Q: The target is a META domain-containing protein from Hyphomicrobium: MTDITWLAEDIEGRGVVDNVASTFRIDASGKLSGAGGCNRISGTAKIAGEKIAIAPPATTRMMCPPAVMDQEQKFLGALTRARSYKLEGSILRLQGEDGAELLRLVKSD

The starting binder is an antibody Fv, numbered sequentially along each chain: VH: EVQLQQSGAELVRPGASVKLSCTASGFSITVLYMHWVKQRPEQGLEWIGRISRRLSSAEYDPSFQGKATITADTSSNTAYLELSSLTSEDTAVYYCTRMSVGEPHALRYWGQGTSVTVSS VL: DIQMTQSPASLSASVGETVTITCRASGNIYNLLAWYQQKQGKSPQLLVYNANTLADGVPSRFSGSGSGTQYSLKINSLQPEDFGSYYCQHGDVSGKYTFGGGTKLEVK

Computed backbone of the complex, before any changes:
Amino acid sequence: MTDITWLAEDIEGRGVVDNVASTFRIDASGKLSGAGGCNRISGTAKIAGEKIAIAPPATTRMMCPPAVMDQEQKFLGALTRARSYKLEGSILRLQGEDGAELLRLVKSD
Amino acid sequence: EVQLQQSGAELVRPGASVKLSCTASGFSITVLYMHWVKQRPEQGLEWIGRISRRLSSAEYDPSFQGKATITADTSSNTAYLELSSLTSEDTAVYYCTRMSVGEPHALRYWGQGTSVTVSS
Amino acid sequence: DIQMTQSPASLSASVGETVTITCRASGNIYNLLAWYQQKQGKSPQLLVYNANTLADGVPSRFSGSGSGTQYSLKINSLQPEDFGSYYCQHGDVSGKYTFGGGTKLEVK
């Protein structure tokens, strides 16, 4: 799942705003980069087997319209709550501690 | 890589209609809009409208309502721009364009442009 | 709807000079502003997005700044290849986009 840019198609069953890209990429060293929708994000992730932990990402401080800010906040919250993942072809699913799906993402690179 | 390939130049008569195409190749992403932009000779860029390929719904700048119709074929990753009731004001280069996932609300990918010439 | 007012419409400058082009939005656009360069006969090329983030491959002599309703593109130490047309653009979350009127940058 590393060295791939992942684009969110669904956040906690609510879909995404059309044309607002929420993305992340985790490199081989565990560095995370991407976009929340409005702001660039950066941080670290630990991946072990099916388990994943993402430290709360740092963001730039730009202001965007409310719908974009809302999606960004929900995306970042889902990233920090993720505990495991499933990779099914070109689809990546992140689950929380209770096994609930937090994000469904597709390859975008 | 993402590429936008546009249909060829058009020479058309006043009052006619023309339908231009733009086919995306590379990674197909349904979340992002496809946009159309007009540029008259020696003039600036004018946003015509955009289509959500996922919803097959279009939005237009008010100045293009009734002039432009944007459609998409979701199976072929192609967007279309139809221009009706052509006049000399419609002589322009028409670009299709879209954003990349890493550069929000900006137009990274541009087609090569399609020249439309309306002559009497 | 947001309207973009770009100034100046044309600008003459010499190689090595520093120039600034401005765009004013009719309302707060939340830094959702991009800048483009267009050479004659070519498609526009993205220079800056999110008001101040340089697109990949763009020389560091280009920089964007601003917030709220006022935005600028600065080109330090003009090179021969920098002459051409420049456009600002705003795009909102609904995908409605607006271009500024453009600035033609010509060699003096």
């Amino acid at each position: 799942m590393t060295d791939i840019t992942w684009l969110a198609e669904d956040i906690e069953g609510r879909g995404v705003v059309d044309n607002v890209a929420s993305t992340f990429r985790i490199d081989a060293s565990g560095k995370l980069s991407g976009a929340g929708g409005c702001n660039r994000i950066s941080g670290t992730a630990k991946i072990a087997g099916e388990k994943i932990a993402i430290a709360p990402p740092a963001t730039t401080r730009m202001m965007c319209p409310p719908a974009v800010m809302d999606q960004e906040q929900k995306f970042l919250g889902a990233l920090t709550r993720a505990r495991s993942y499933k990779l099914e072809g070109s689809i990546l699913r992140l689950q929380g501690e209770d096994g609930a799906e937090l994000l469904r993402l597709v390859k975008s690179d | 890589e993402v590429q936008l390939q546009q249909s060829g130049a058009e020479l058309v008569r006043p009052g006619a209609s023309v339908k231009l195409s733009c086919t995306a190749s590379g990674f197909s992403i349904t979340v992002l809009y496809m946009h159309w932009v007009k540029q008259r000779p020696e003039q600036g860029l004018e946003w015509i409208g955009r289509i959500s390929r996922r919803l097959s719904s279009a939005e237009y700048d008010p100045s293009f309502q009734g002039k432009a119709t944007i459609t998409a074929d979701t199976s072929s990753n192609t967007a279309y721009l139809e221009l009706s009731s052509l006049t000399s004001e419609d002589t322009a280069v028409y670009y299709c364009t879209r954003m990349s996932v890493g550069e929000p609300h900006a137009l990274r990918y541009w087609g090569q442009g399609t020249s439309v010439t309306v002559s009497s | 709807d947001i309207q973009m007012t770009q100034s100046p419409a044309s600008l003459s400058a010499s190689v090595g000079e520093t120039v600034t082009i401005t765009c004013r939005a009719s309302g707060n656009i939340y830094n959702l502003l991009a800048w483009y360069q267009q050479k004659q006969g070519k498609s526009p090329q993205l220079l800056v997005y999110n008001a101040n983030t340089l697109a990949d491959g763009v020389p560091s002599r280009f920089s964007g700044s601003g917030s709220g309703t006022q935005y600028s593109l600065k080109i330090n130490s003009l090179q021969p290849e920098d002459f051409g047309s420049y456009y600002c653009q705003h795009g909102d979350v609904s995908g409605k986009y607006t271009f500024g009127g453009g600035t033609k940058l010509e060699v003096k």

What is the site like?

A: It includes target strand residues such as L7, E9, T23, G34, R40 and V106, loop stretches at V17 to A21 and M62 to P65, and V68 in a helix. All structures and binding outcomes here are computer predictions, not measurements. Each variant is compared with the parent, the best design so far.

Q: Tell me plainly whether heavy-chain F27->Y / light-chain Y49->E helps or harms binding.

A: It harms predicted binding, so the starting design stays the parent. The changes add a hydroxyl in CDR-H1 and replace a framework aromatic with an acid. Neither design can be placed reliably on the target, so contacts offer no explanation.

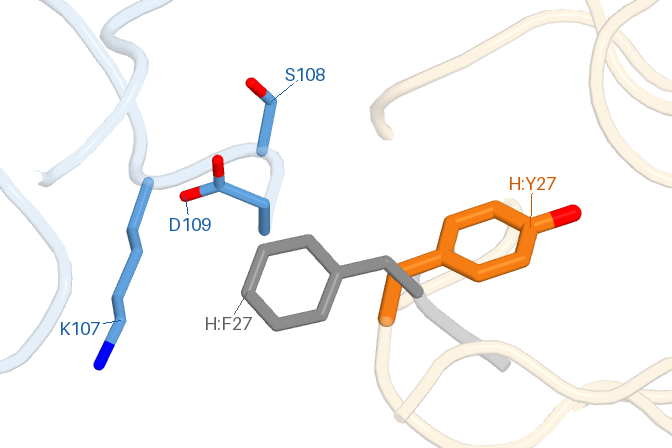
Heavy-chain F27->Y with target K107, S108 and D109, showing the old side chain in gray, the new one in orange and target residues in blue. These views use one predicted model apiece and draw its polar contacts as dashes; the description keeps to bonds found in a majority of the models.

Q: True or false: heavy-chain G102->L / H105->F makes a weaker binder.

A: False, it is predicted to be far stronger, and it becomes the parent. The antibody now takes a defined position. In CDR-H3, L102 rests against target G34 and hydrogen-bonds through its backbone to target R40, while F105 lies against target N19 and V20. Leucine plausibly covers the surface that a target glycine leaves open, and phenylalanine offers a more hydrophobic ring than histidine, but neither change can take the credit alone.

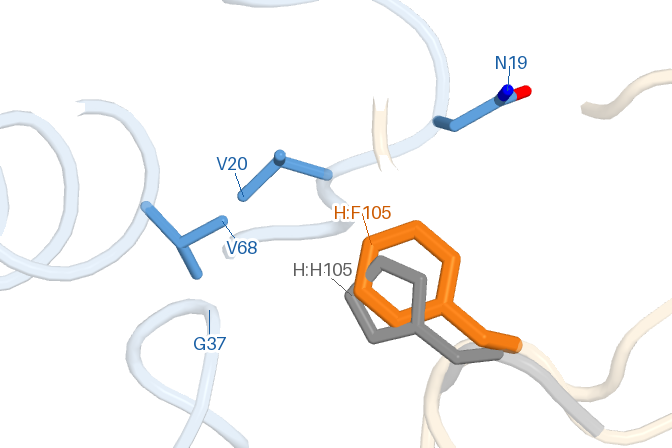
Heavy-chain H105->F with target N19, V20, G37 and V68.

Q: Is heavy-chain L32->A expected to enhance or reduce affinity?

A: It is expected to reduce it sharply, and the parent stays. This CDR-H1 leucine only grazes target L7 and A21, yet with alanine there is no reliable binding mode. Such light contacts do not explain the loss; the leucine may instead support the antibody's own loops.

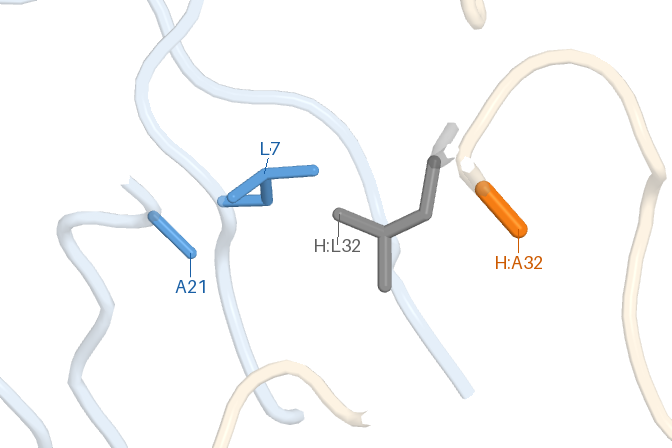
Heavy-chain L32->A with target L7 and A21.

Q: Would you call heavy-chain L102->E / heavy-chain P104->N / light-chain V93->T a stronger or weaker binder?

A: Far weaker in the prediction, so it is dropped. In the parent, heavy-chain L102 covers target G34, heavy-chain P104 brushes target G37 and C38, and V93 in CDR-L3 meets target V17. The variant has no dependable placement. Burying a charge at heavy-chain 102 could be costly, though the other changes may contribute.

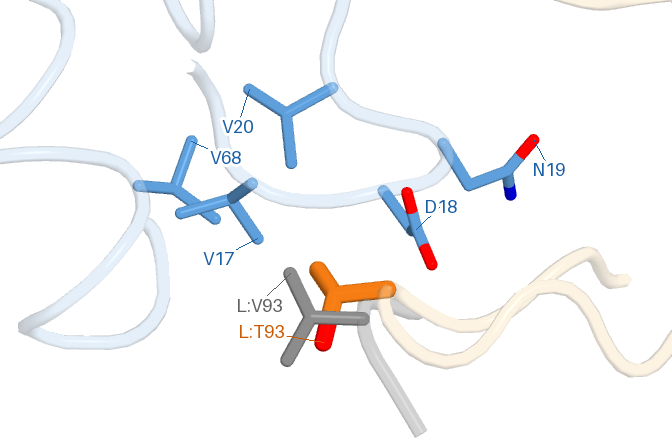
Light-chain V93->T with target V17 to V20 and V68.

Q: Does heavy-chain L32->S / heavy-chain P104->V / light-chain G95->S help or harm?

A: It harms predicted binding badly, and the parent stands. The original residues touch the target only lightly: heavy-chain L32 at L7 and A21, heavy-chain P104 at G37 and C38, and G95 in CDR-L3 at N19. No clear complex remains. That fits a need for bulk at heavy-chain 32, although replacing proline and glycine can also reshape loops.

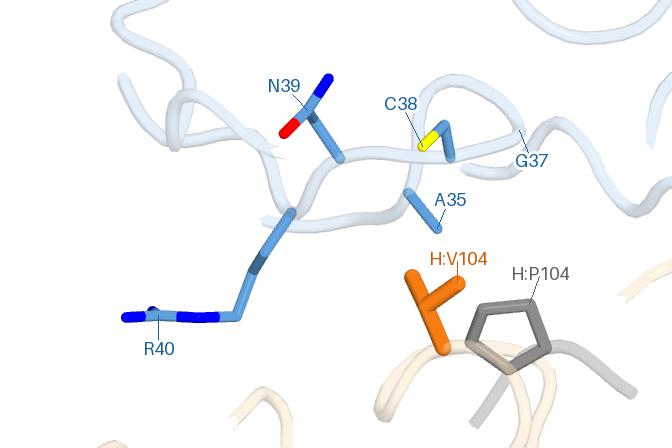
Heavy-chain P104->V with target A35 and G37 to R40.

Q: True or false: heavy-chain F105->Y / light-chain Y30->F / light-chain Y97->W weakens binding.

A: True, predicted binding is much weaker, so none is kept. In the parent, heavy-chain F105 meets target N19 and V20, Y30 in CDR-L1 lies against target C64 and P65, and Y97 in CDR-L3 skims target N19. All stay aromatic, yet the antibody loses its defined position. Hydroxyl placement or ring size may matter, but the effects cannot be separated.

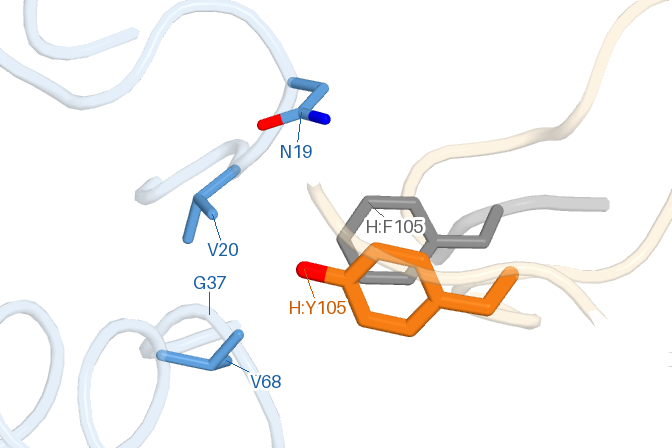
Heavy-chain F105->Y with target N19, V20, G37 and V68.

Q: Should heavy-chain E103->D be affinity-enhancing or affinity-reducing?

A: It is expected to be strongly reducing, so glutamate stays. E103 has no consistent target contact, yet shortening it by a methylene leaves no convincing complex. The contacts do not account for this. Aspartate might favor a different CDR-H3 shape, displacing its neighbors.

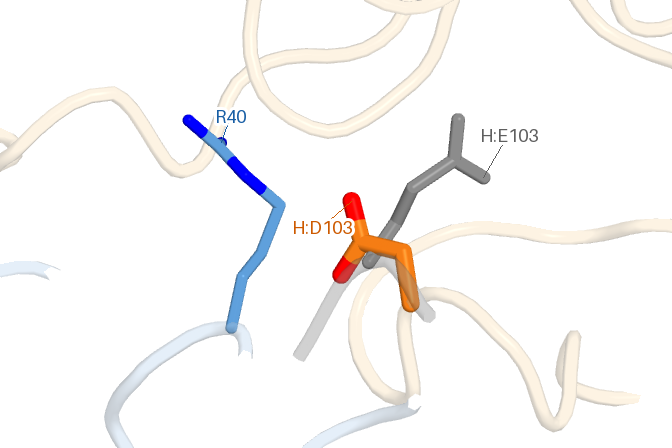
Heavy-chain E103->D with target R40.

Q: With heavy-chain P104->N / light-chain N31->S / light-chain L32->M, is the result stronger or weaker?

A: Stronger, as modelled, and this is the new parent. Where proline only brushes the target, heavy-chain N104 hydrogen-bonds to the backbone of target A21 and G37 and sits against A21. An amide suits exposed backbone because it can both donate and accept hydrogen bonds. In CDR-L1, S31 just reaches target M62, where asparagine has no steady contact, and M32 keeps leucine's contact with target P65.

Elsewhere, heavy-chain V31 gains packing with target V106, heavy-chain R50 hydrogen-bonds to target N19, and heavy-chain V101 trades packing against target T23 for a backbone hydrogen bond. Target N19 loses its packing with heavy-chain F105 and its bond to the light-chain D92 backbone. Heavy-chain N104 is a tempting explanation, but it is not isolated and also appears in an earlier losing variant.

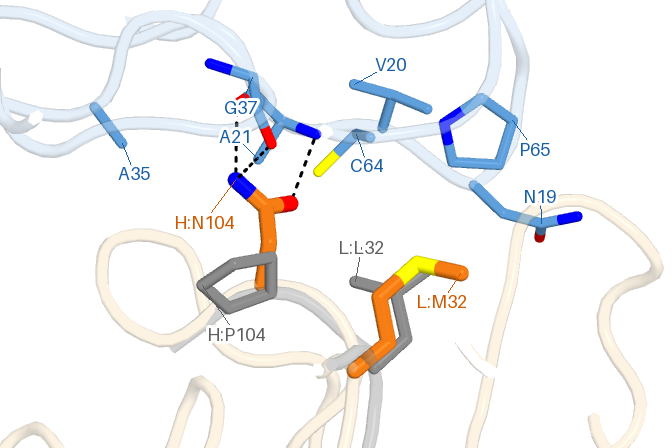
Heavy-chain P104->N / light-chain L32->M with target residues including A21, G37, C64 and P65.

Q: Tell me whether heavy-chain V31->N / R54->N / L102->S helps or harms.

A: It greatly harms computed binding and is discarded. In the parent, heavy-chain V31 and L102 cover target V106 and G34 respectively. R54 in CDR-H2 forms a salt bridge with target E9, though it also sits near the like charge of target R104. The variant finds no reliable position, perhaps because small, neutral polar residues supply neither the hydrophobic packing nor the charge pair.

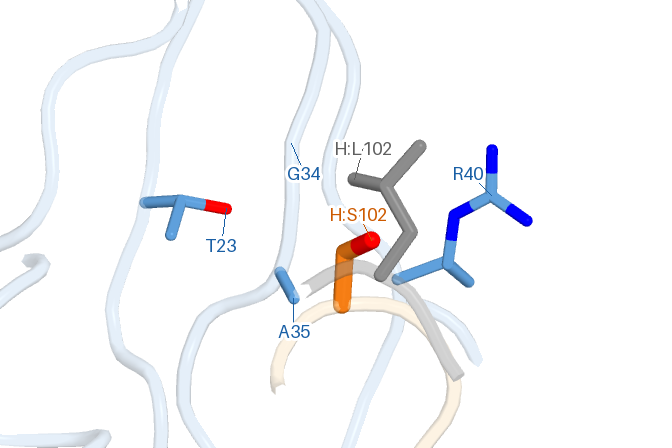
Heavy-chain L102->S, with the variant laid onto the parent's pose, beside target T23, G34, A35 and R40.

Q: True or false: heavy-chain G26->R / L32->I / R53->W makes a weaker binder.

A: True, by prediction, so the parent is unchanged. In CDR-H2, R53 hydrogen-bonds to the backbone of target D18, whereas tryptophan makes no lasting contact. In CDR-H1, I32 loses leucine's faint contacts with target L7 and S108, and R26 only grazes target D109, as glycine already does. Heavy-chain R54 switches its salt bridge from target E9 to D18, and heavy-chain V31 and V101 settle against target L7. Heavy-chain V31 leaves target V106, and heavy-chain R50 loses its bond to target N19. The new contacts apparently do not repay the losses.

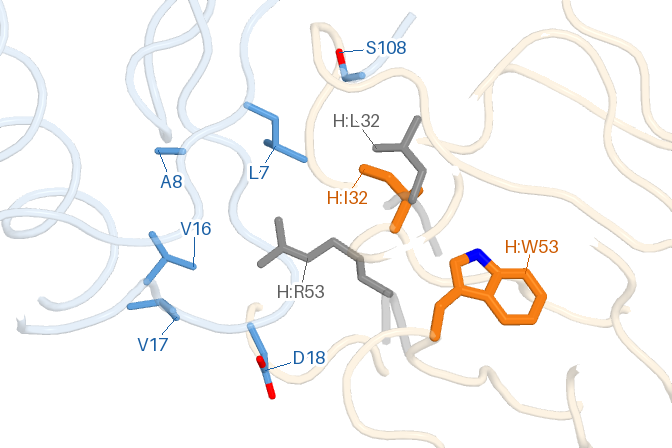
Heavy-chain R53->W / L32->I with target residues including L7, V17, D18 and S108.

Q: Is heavy-chain G26->R / light-chain Y30->Q / light-chain D92->L expected to enhance or reduce affinity?

A: It is expected to reduce it, and it is not carried forward. Light-chain Q30 gives up tyrosine's contact with target P65, lying along target T60, R61 and M62 instead, with backbone-mediated hydrogen bonds to target R40 and R61. Light-chain L92 meets target M62, whereas aspartate skims target N19. Heavy-chain R26 loses glycine's marginal contacts. The whole antibody sits differently, so these attractive local contacts belong to another, apparently poorer, arrangement.

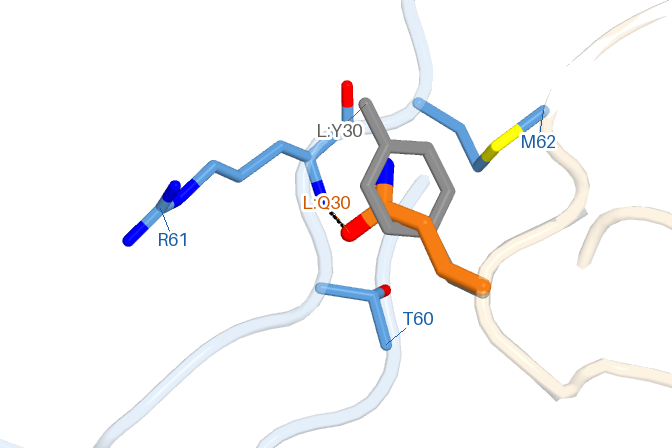
Light-chain Y30->Q, with the parent laid onto the variant's pose, beside target T60, R61 and M62.

Q: If light-chain V93->Q were made, would the binder be stronger or weaker?

A: Far stronger in the prediction, and it becomes the parent. Valine lies against target V17 and hydrogen-bonds through its backbone to target N19. Glutamine instead reaches target P65 and V68, while light-chain M32 gains contact with target C64. This lone change earns the credit. Although glutamine is polar, its modelled contacts are packing contacts, which suggests that its length matters.

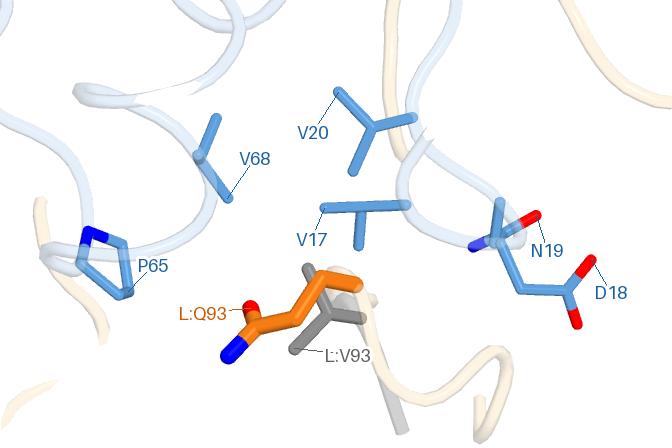
Light-chain V93->Q with target V17 to V20, P65 and V68.

Q: Does heavy-chain N104->S / light-chain G95->R help or harm binding?

A: It harms predicted binding severely, so the parent stays. The variant has no settled placement. Serine may be too short to bridge the backbone of target A21 and G37 as asparagine does. Alternatively, arginine may crowd the spot where glycine just touches target N19.

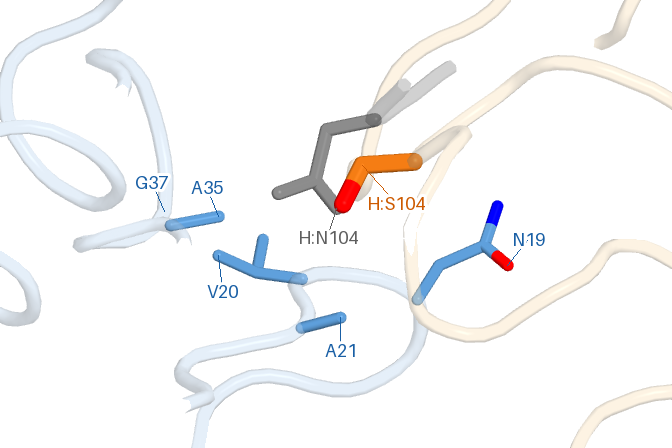
Heavy-chain N104->S with target N19 to A21, A35 and G37.

Q: True or false: heavy-chain F27->L / heavy-chain R54->L / light-chain G95->I weakens the binder.

A: True, it is computed to be much weaker and is set aside. In this parent, the original residues only brush target S108, E9 and N19 respectively, so contacts poorly explain why no clear complex survives. Every variant replacing light-chain G95 fares badly, hinting at a need for its small size or flexibility, but each has other changes too.

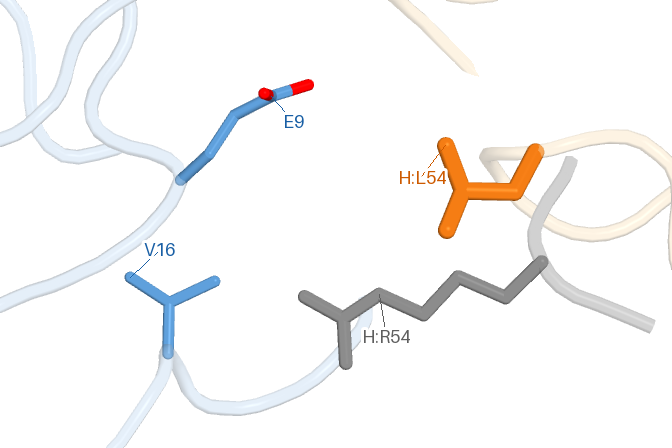
Heavy-chain R54->L, with the variant laid onto the parent's pose, beside target E9 and V16.

Q: Is heavy-chain F105->L likely to enhance or reduce affinity?

A: A large reduction is expected, so phenylalanine is kept. Its ring lies against target V20 and V68, and with leucine the antibody cannot be placed reliably. Hydrophobicity alone seems insufficient; spanning both valines may take a broad, flat side chain.

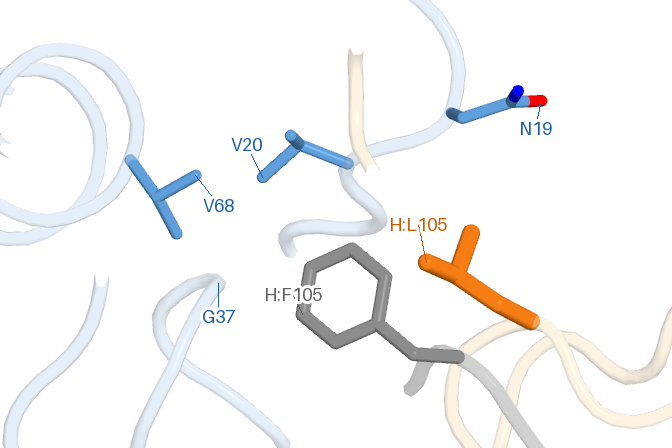
Heavy-chain F105->L with target N19, V20, G37 and V68.

Q: Which design comes out best overall?

A: The one combining heavy-chain G102->L / P104->N / H105->F with light-chain N31->S / L32->M / V93->Q. It has a confidently modelled interface and is predicted to bind far better than the starting design.

Its sequence is: VH: EVQLQQSGAELVRPGASVKLSCTASGFSITVLYMHWVKQRPEQGLEWIGRISRRLSSAEYDPSFQGKATITADTSSNTAYLELSSLTSEDTAVYYCTRMSVLENFALRYWGQGTSVTVSS VL: DIQMTQSPASLSASVGETVTITCRASGNIYSMLAWYQQKQGKSPQLLVYNANTLADGVPSRFSGSGSGTQYSLKINSLQPEDFGSYYCQHGDQSGKYTFGGGTKLEVK

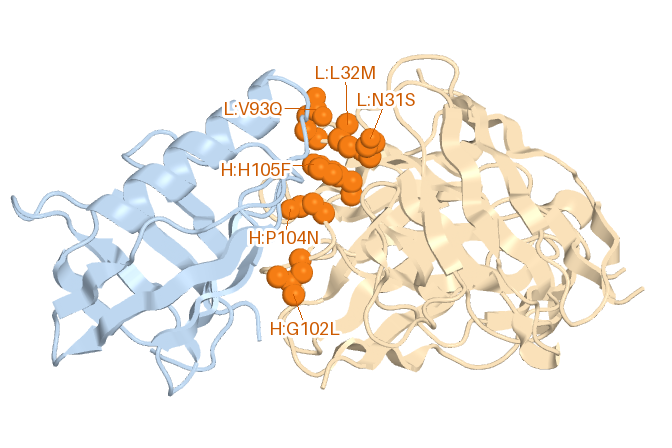
The whole final complex, with the target in pale blue, the binder in pale orange and side chains that differ from the start as orange spheres.

Q: What does this target want from a binder?

A: The predictions favor a CDR-H3 that combines packing with backbone recognition: leucine at heavy-chain 102 over target G34, asparagine at 104 bonding to the backbone of target A21 and G37, and phenylalanine at 105 across target V20 and V68. Around them, heavy-chain V31 meets target V106, heavy-chain M99 covers target N19 and A21, and heavy-chain Y33 and V101 hydrogen-bond to target D18 and T23 respectively.

In the light chain, they favor tyrosine at 30 and methionine at 32 against target C64 and P65, and glutamine's reach at 93 toward target P65 and V68. Light-chain Y49 adds a hydrogen bond to target R40.

The clearest changes to avoid are heavy-chain L32->A, E103->D and F105->L, each predicted to be very damaging alone. Polar residues at heavy-chain 102 and replacements for light-chain G95 also look unfavorable, though that evidence comes only from combined changes. A residue that hardly touches the target is not necessarily free to change.